Minibinder mutations against an SGNH/GDSL hydrolase from Facklamia lactis

The binder covers a surface of helices and loops on its target, an SGNH/GDSL hydrolase family protein from Facklamia lactis. Two tyrosines, a phenylalanine and a leucine form a largely nonpolar patch, with lysines, an aspartate and an arginine nearby. All structures and binding effects here are computed, not measured.

Target sequence: MKKILFIGHSVLAFYSKEQIDQWQIVNRAKQGTIAKDGWKLIEEEEILINEFEAVFIMYGINEVYYQFNERLVTDYLEKIVRKVRDSSGHLPLIIAPIMKTWPTKRLQPLKIQKINQKIIELARDYDCVLFNWEEFYDLKDEADKKYSMDGIHLNSAGYLLFERGLSRILANLYN

Starting binder, 63 residues: MTEEELEKVLREAYKKGKNVKDENGKKLTFEQFKKKFLSSSLGEELIKQDFDPDDIYYAVFKI

In silico complex, binder last:
């Protein structure tokens, strides 16, 4: 059975299943984490990247919420991606851009858009697969209440949609 | 933020958490909670800037 590593924040951490289709999930995501945590996890905690057939990366929402410099997201995401590529040059990497939220003073749509443009460029430059959030948005291009608990976190219907989106990606990785 | 302001905010967050627990479900003392926050990457970055005292509460319980 192929193994996929999850690293990321609460949205990824709260996906509760240990398997999707023919894939075993090793979920190392944790709420309250930033991309720097993902880097530390790979560098310092002896995760053997070569034991996995894919890696799913989801960071950025906490850095936006706390108004950290955008480079704290993008520089550390690049460090993670480079490390994985150095360990296994063709290992499938799936990166989720920051899902659009209900706008607030802290969750500014233009800041999310700016960081996501850099995540898209990173994914292109390192041959990563982008997770597609498009089905999660309403007609106002904000997180649809059908799938979102609070504009940031997914409800049960949201996780079913997330699972469907991930399943489509996984089906195509080793065709 | 002064050390006294940080301690006050951390105590408020600890109280709102109602029996804050570690990854094994064991209740943390305030000093253990404070140590975990101060050693985390999120806590480390928050301390480097003038963050709102309410940020600690949201960091512990929201995202």
């Amino acid at each position: 059975m192929k193994k996929i590593l999850f690293i990321g924040h609460s949205v990824l951490a709260f996906y509760s299943k240990e398997q999707i289709d023919q894939w075993q999930i090793v979920n190392r995501a944790k709420q309250g984490t930033i991309a720097k945590d993902g880097w530390k996890l790979i560098e310092e905690e002896e995760i053997l990247i070569n034991e996995f057939e894919a890696v799913f990366i989801m960071y950025g929402i906490n850095e936006v919420y706390y108004q950290f410099n955008e480079r704290l997201v993008t520089d550390y995401l690049e460090k993670i991606v480079r490390k994985v590529r150095d360990s296994s040059g063709h290992l499938p990497l799936i990166i989720a851009p920051i899902m659009k939220t209900w706008p607030t003073k802290r969750l500014q749509p233009l800041k999310i858009q700016k960081i996501n443009q850099k995540i898209i460029e990173l994914a292109r430059d390192y041959d990563c697969v982008l997770f597609n959030w498009e089905e999660f948005y309403d007609l106002k291009d904000e997180a649809d209440k059908k799938y979102s608990m609070d504009g940031i976190h997914l409800n049960s219907a949201g996780y079913l949609l997330f699972e469907r989106g991930l399943s489509r990606i996984l089906a195509n990785l080793y065709n | 933020m002064t050390e006294e302001e940080l301690e006050k905010v951390l105590r408020e967050a600890y109280k709102k958490g109602k029996n804050v627990k570690d990854e094994n479900g064991k209740k943390l003392t305030f000093e253990q909670f404070k140590k975990k926050f101060l050693s985390s990457s999120l806590g480390e970055e928050l301390i480097k800037q003038d963050f709102d005292p309410d940020d600690i509460y949201y960091a512990v319980f929201k995202i």

From binder helix 3, L42 and L46 rest against target Y66 and F68, S41 hydrogen-bonds to target D37 and K40, and E44 and E45 pair with target lysines. Binder helix 4 lies against target Y65 and Y66. Each mutant is built from and compared with the reference, the best design so far, initially the starting binder. All mutations are in the binder.

1. Mutant: I63L; predicted classification: affinity-neutral. The terminal isoleucine rests against target Y65. Leucine keeps that contact, reaches target N62 and I152, and makes backbone hydrogen bonds with target S10, G32 and N62. The additions bring no clear benefit, perhaps because a chain end is mobile and costly to hold in place. I63 stays.

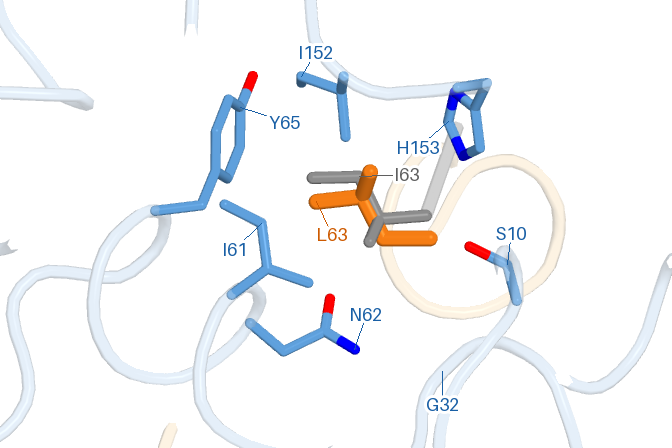
I63L near target S10, G32, N62, Y65 and I152, with the old side chain gray, the new one orange and target residues blue. In every panel, a dashed line is a polar contact in that particular model; some don't hold up in repeat predictions, and the text doesn't count them.

2. Swapped into the reference, L46Y is predicted to impair binding. Leucine sits against target Y66 and F68, whereas the tyrosine mutant cannot be placed reliably on the target. A larger, rigid ring with a polar hydroxyl may fit this aromatic patch poorly. L46 stays.

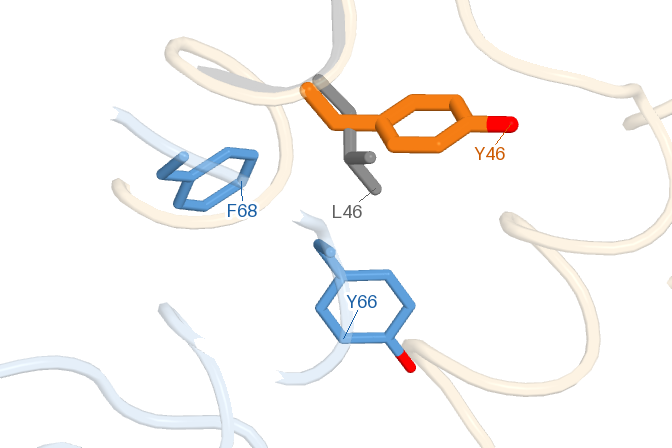
L46Y beside target Y66 and F68.

3. In the E44S/Q49S mutant, predicted recognition of the target is about equal to that of the reference. Position 44 gives up its salt bridges to target K36 and K40, and position 49 now only grazes target F68. Neither original side chain appears essential, although their separate effects are unknown. Neither mutation is kept.

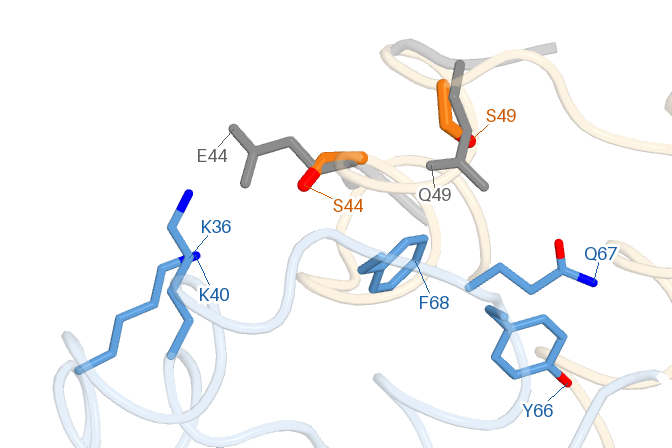
E44S and Q49S with target K36, K40 and F68.

4. Binding-wise, the A59Y/I63R mutant is predicted to be essentially unchanged. A59 touches target Y66 and makes a backbone hydrogen bond to it, while Y59 lies against target G32 instead. R63 leaves target Y65 and just brushes target Q31. New contacts elsewhere, including binder S41 with target K36 and binder Y58 with target H153, may offset the losses. The reference stands.

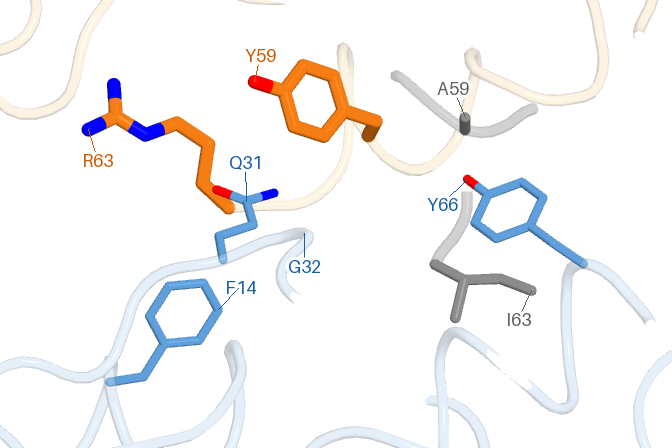
A59Y and I63R with target F14, Q31, G32 and Y66, the old binder overlaid on the new pose.

5. L42V renders the binder more potent at binding the target, by prediction. Leucine contacts target G32, Y66 and F68, and valine keeps only the two aromatic partners. The shorter, branched side chain may let helix 3 settle more comfortably while still covering the rings. L42V is carried forward.

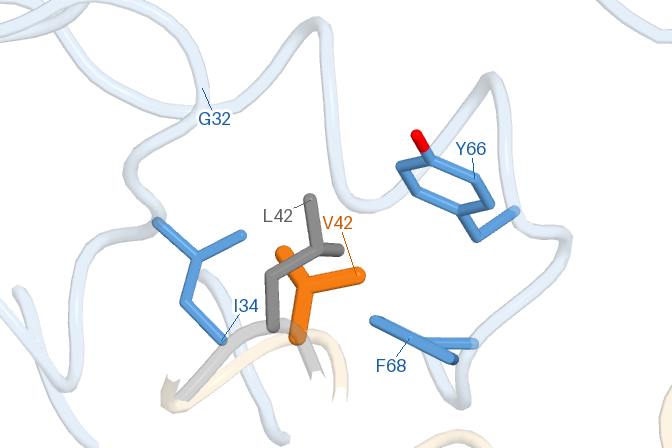
L42V among target G32, I34, Y66 and F68.

6. Mutant: G17A; predicted classification: affinity-enhancing. Neither residue at this loop position makes lasting contact with the target. Elsewhere, binder D52 gains a salt bridge to target R106, while binder Y58 loosens from target Y65 and Y66, and binder F61 loses a backbone hydrogen bond to target Q31. Alanine restricts the backbone more than glycine, so the benefit may come through the fold. G17A joins the reference.

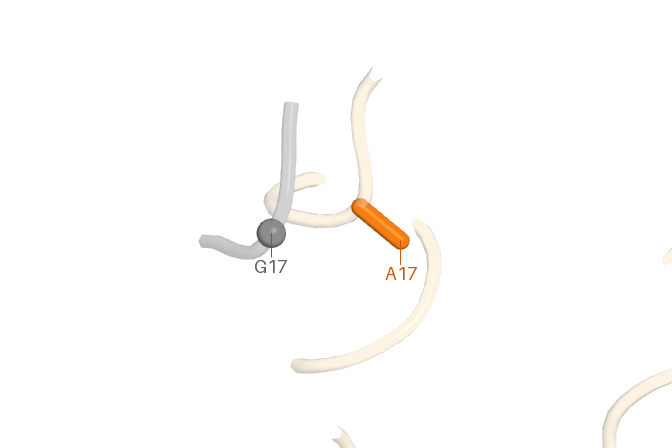
G17A, with no target residue close enough to draw.

7. Introduced into the reference, I56V weakens modelled binding. This helix 4 position has no stable target contact with either side chain. Binder Y58 regains target Y65, and binder I63 adds backbone hydrogen bonds with target S10 and G32, so the contacts do not explain the decline. Removing a carbon may loosen the binder's own packing. I56 stays.

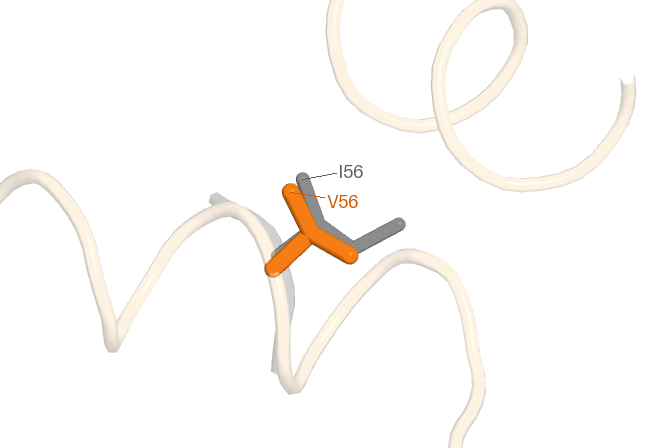
I56V, with no target residue in drawing range.

8. In the E44M/E45R mutant, predicted recognition is far poorer than in the reference. Both glutamates pair with target K36, E44 also pairs with target K40, and E45 lies against target F68 and L72. The mutant has no dependable bound arrangement. Removing two negative charges and adding a positive one near lysines is plausibly unfavorable. The earlier tolerance of E44S points toward position 45 without isolating it. Both mutations are dropped.

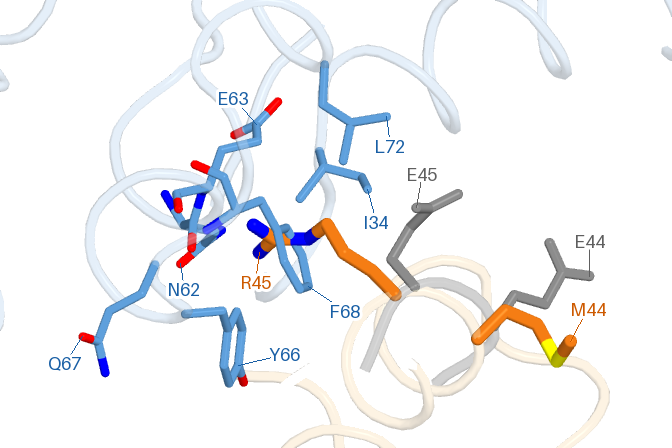
E44M and E45R overlaid on the earlier design's pose, with target I34, Y66, F68 and L72.

9. For binding, the L46K/A59P mutant is computed to be impaired. K46 retains leucine's contacts with target Y66 and F68 and hydrogen-bonds to the backbone of that tyrosine. P59 meets target Y65 and Y66, where the reference's alanine only skims the latter. The binder's tail gains contacts, but its D52 loses target R106, and its Q49 and D55 lose interactions with target Y66. A charge on the nonpolar patch, a proline within helix 4, or both could be responsible. Neither is kept.

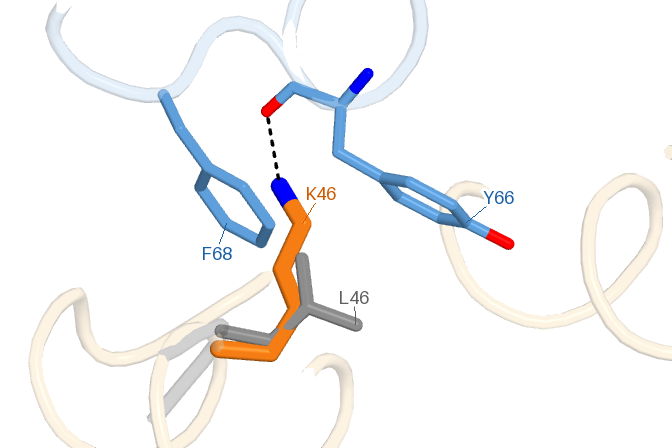
L46K against target Y66 and F68.

10. D52E leaves the binder less potent at binding the target in the prediction. Aspartate forms a salt bridge with target R106, while glutamate finds no steady partner despite having the same charge. Binder S41 also loses target K36, though binder I63 gains a backbone hydrogen bond to target S10. The extra methylene probably misplaces the carboxylate. D52 stays.

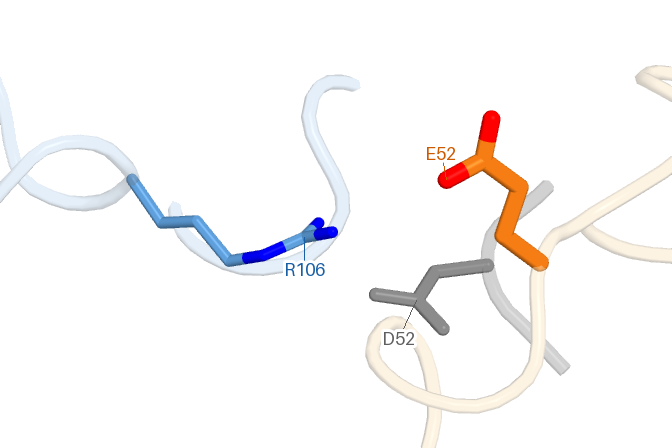
D52E with target R106.

11. Mutant: L10I/Y58S; predicted classification: affinity-enhancing. Y58 makes only glancing contact with target Y65 and Y66, whereas the small serine hydrogen-bonds to target Y66. Position 10, in helix 1, has no lasting target contact before or after. Trading a little-used ring for a hydrogen bond is a plausible explanation, but an effect of L10I on the fold cannot be excluded. Both are carried forward.

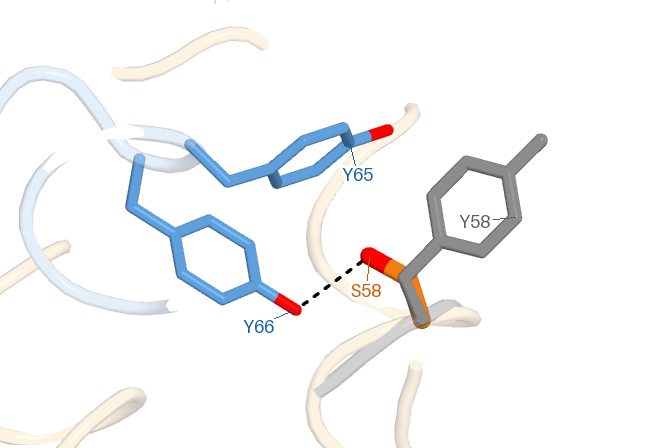
Y58S beside target Y65 and Y66.

12. Swapped into the reference, Q49M and K62P together boost predicted binding. Methionine keeps glutamine's contact with target F68 and offers the ring a less polar partner. Proline keeps lysine's contacts with target Q31 and G32 and adds a backbone hydrogen bond to the former, possibly by stiffening the tail. Either mutation may supply the gain, and both enter the reference.

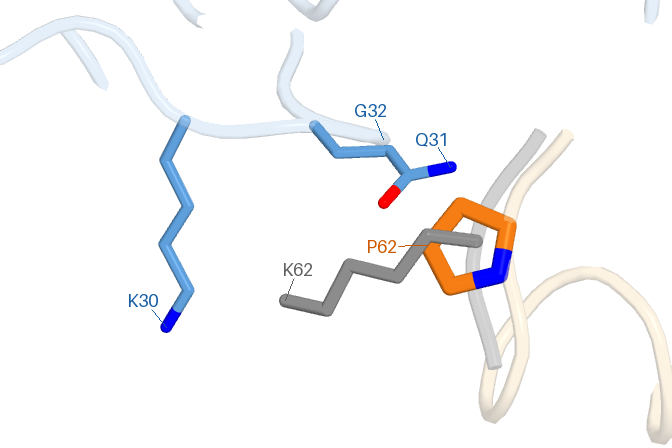
K62P near target K30, Q31 and G32.

13. In the E45D mutant, computed recognition is far poorer than in the reference. Glutamate forms a salt bridge with target K36 while lying against target F68 and L72. With aspartate, the complex cannot be modelled with confidence. Because the charge is preserved, the loss suggests that glutamate's length is needed to serve both roles. E45 stays.

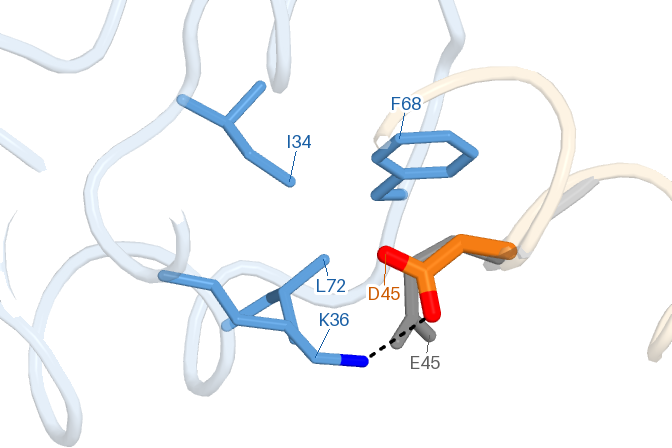
E45D with target I34, K36, F68 and L72.

14. Binding-wise, the K16D/K26D mutant is expected to be about unchanged. Neither position, in helix 1 and a loop respectively, engages the target before or after the charge reversal. Binder A59 loses its backbone hydrogen bond to target Y66, and binder I63 leaves target Y65, at no evident net cost. The reference stands.

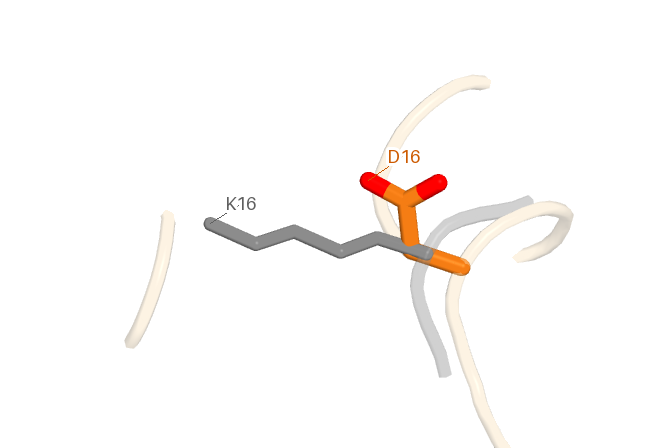
K16D, with no target residue near enough to show.

15. A59M renders the binder far less potent in predicted binding. Alanine's backbone hydrogen bond to target Y66 gives way to methionine packing against that residue. Binder S39 and S40 gain contacts along target K30, G32 and T33, which suggests a shift in how the binder sits. Bulk alone is an incomplete explanation, since tyrosine is tolerated here alongside I63R in an earlier reference, and mutant 14 loses the same bond harmlessly. A59 stays.

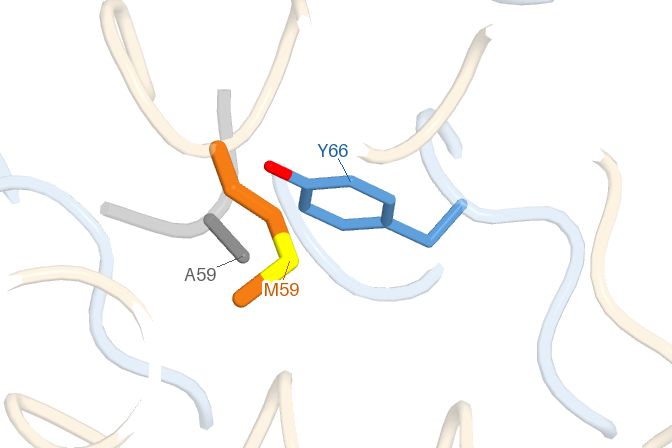
A59M beside target Y66.

16. Mutant: K26D/M49I; predicted classification: affinity-neutral. Isoleucine covers target F68 as methionine does, suggesting that either nonpolar shape serves, and position 26 still has no steady target partner. Binder S41 and E45 gain packing against target K36, while binder A59 loses its backbone hydrogen bond to target Y66 and binder I63 leaves target Y65. Neither mutation is kept.

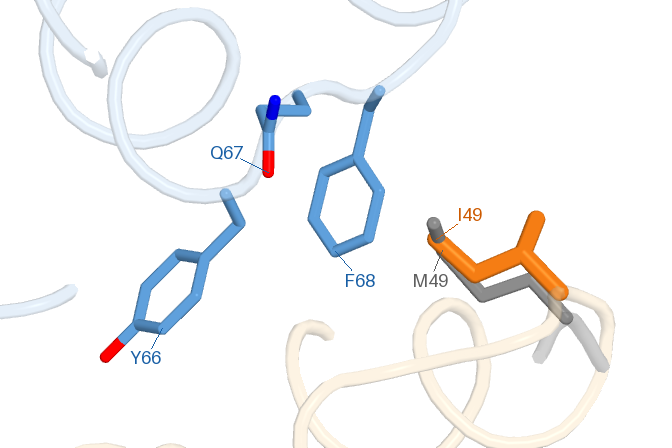
M49I near target Y66, Q67 and F68.

The best design overall is mutant 12, which carries L10I, G17A, L42V, Q49M, Y58S and K62P. It is predicted to bind far better than the starting binder, and its interface is modelled with confidence.

Final sequence: MTEEELEKVIREAYKKAKNVKDENGKKLTFEQFKKKFLSSSVGEELIKMDFDPDDIYSAVFPI

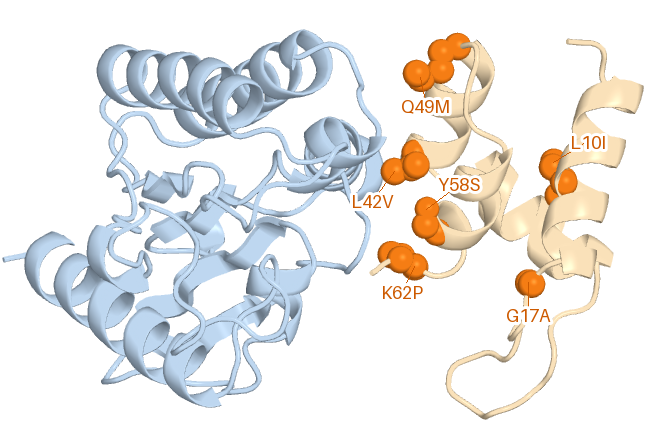
The whole final complex, with the target pale blue, the binder pale orange and side chains that differ from the start as orange spheres.

The predictions favor a binder that covers target Y66 and F68 with aliphatic side chains and places acids precisely beside the neighboring positive charges. On binder helix 3, this means valine at 42, leucine at 46 and especially glutamate at 45, which reaches both target K36 and the nonpolar patch. Binder S41 supplies hydrogen bonds but is untested, while E44 appears replaceable. Target R106 pairs with binder D52 and D55, and position 52 favors the shorter acid.

Further along the binder, the favored combination is methionine or isoleucine at 49, serine at 58, alanine at 59 and proline at 62, although the gains at 49, 58 and 62 come only from paired mutations. Binder A17 and I56 seem to help without contacting the target.

The predictions argue against changing the length of the acids at 45 and 52, against tyrosine at 46 or methionine at 59, and against the E44M/E45R and L46K/A59P pairs. Extra contacts from the terminal residue bring no clear reward, so fit at the central positions appears to matter more than a wider footprint.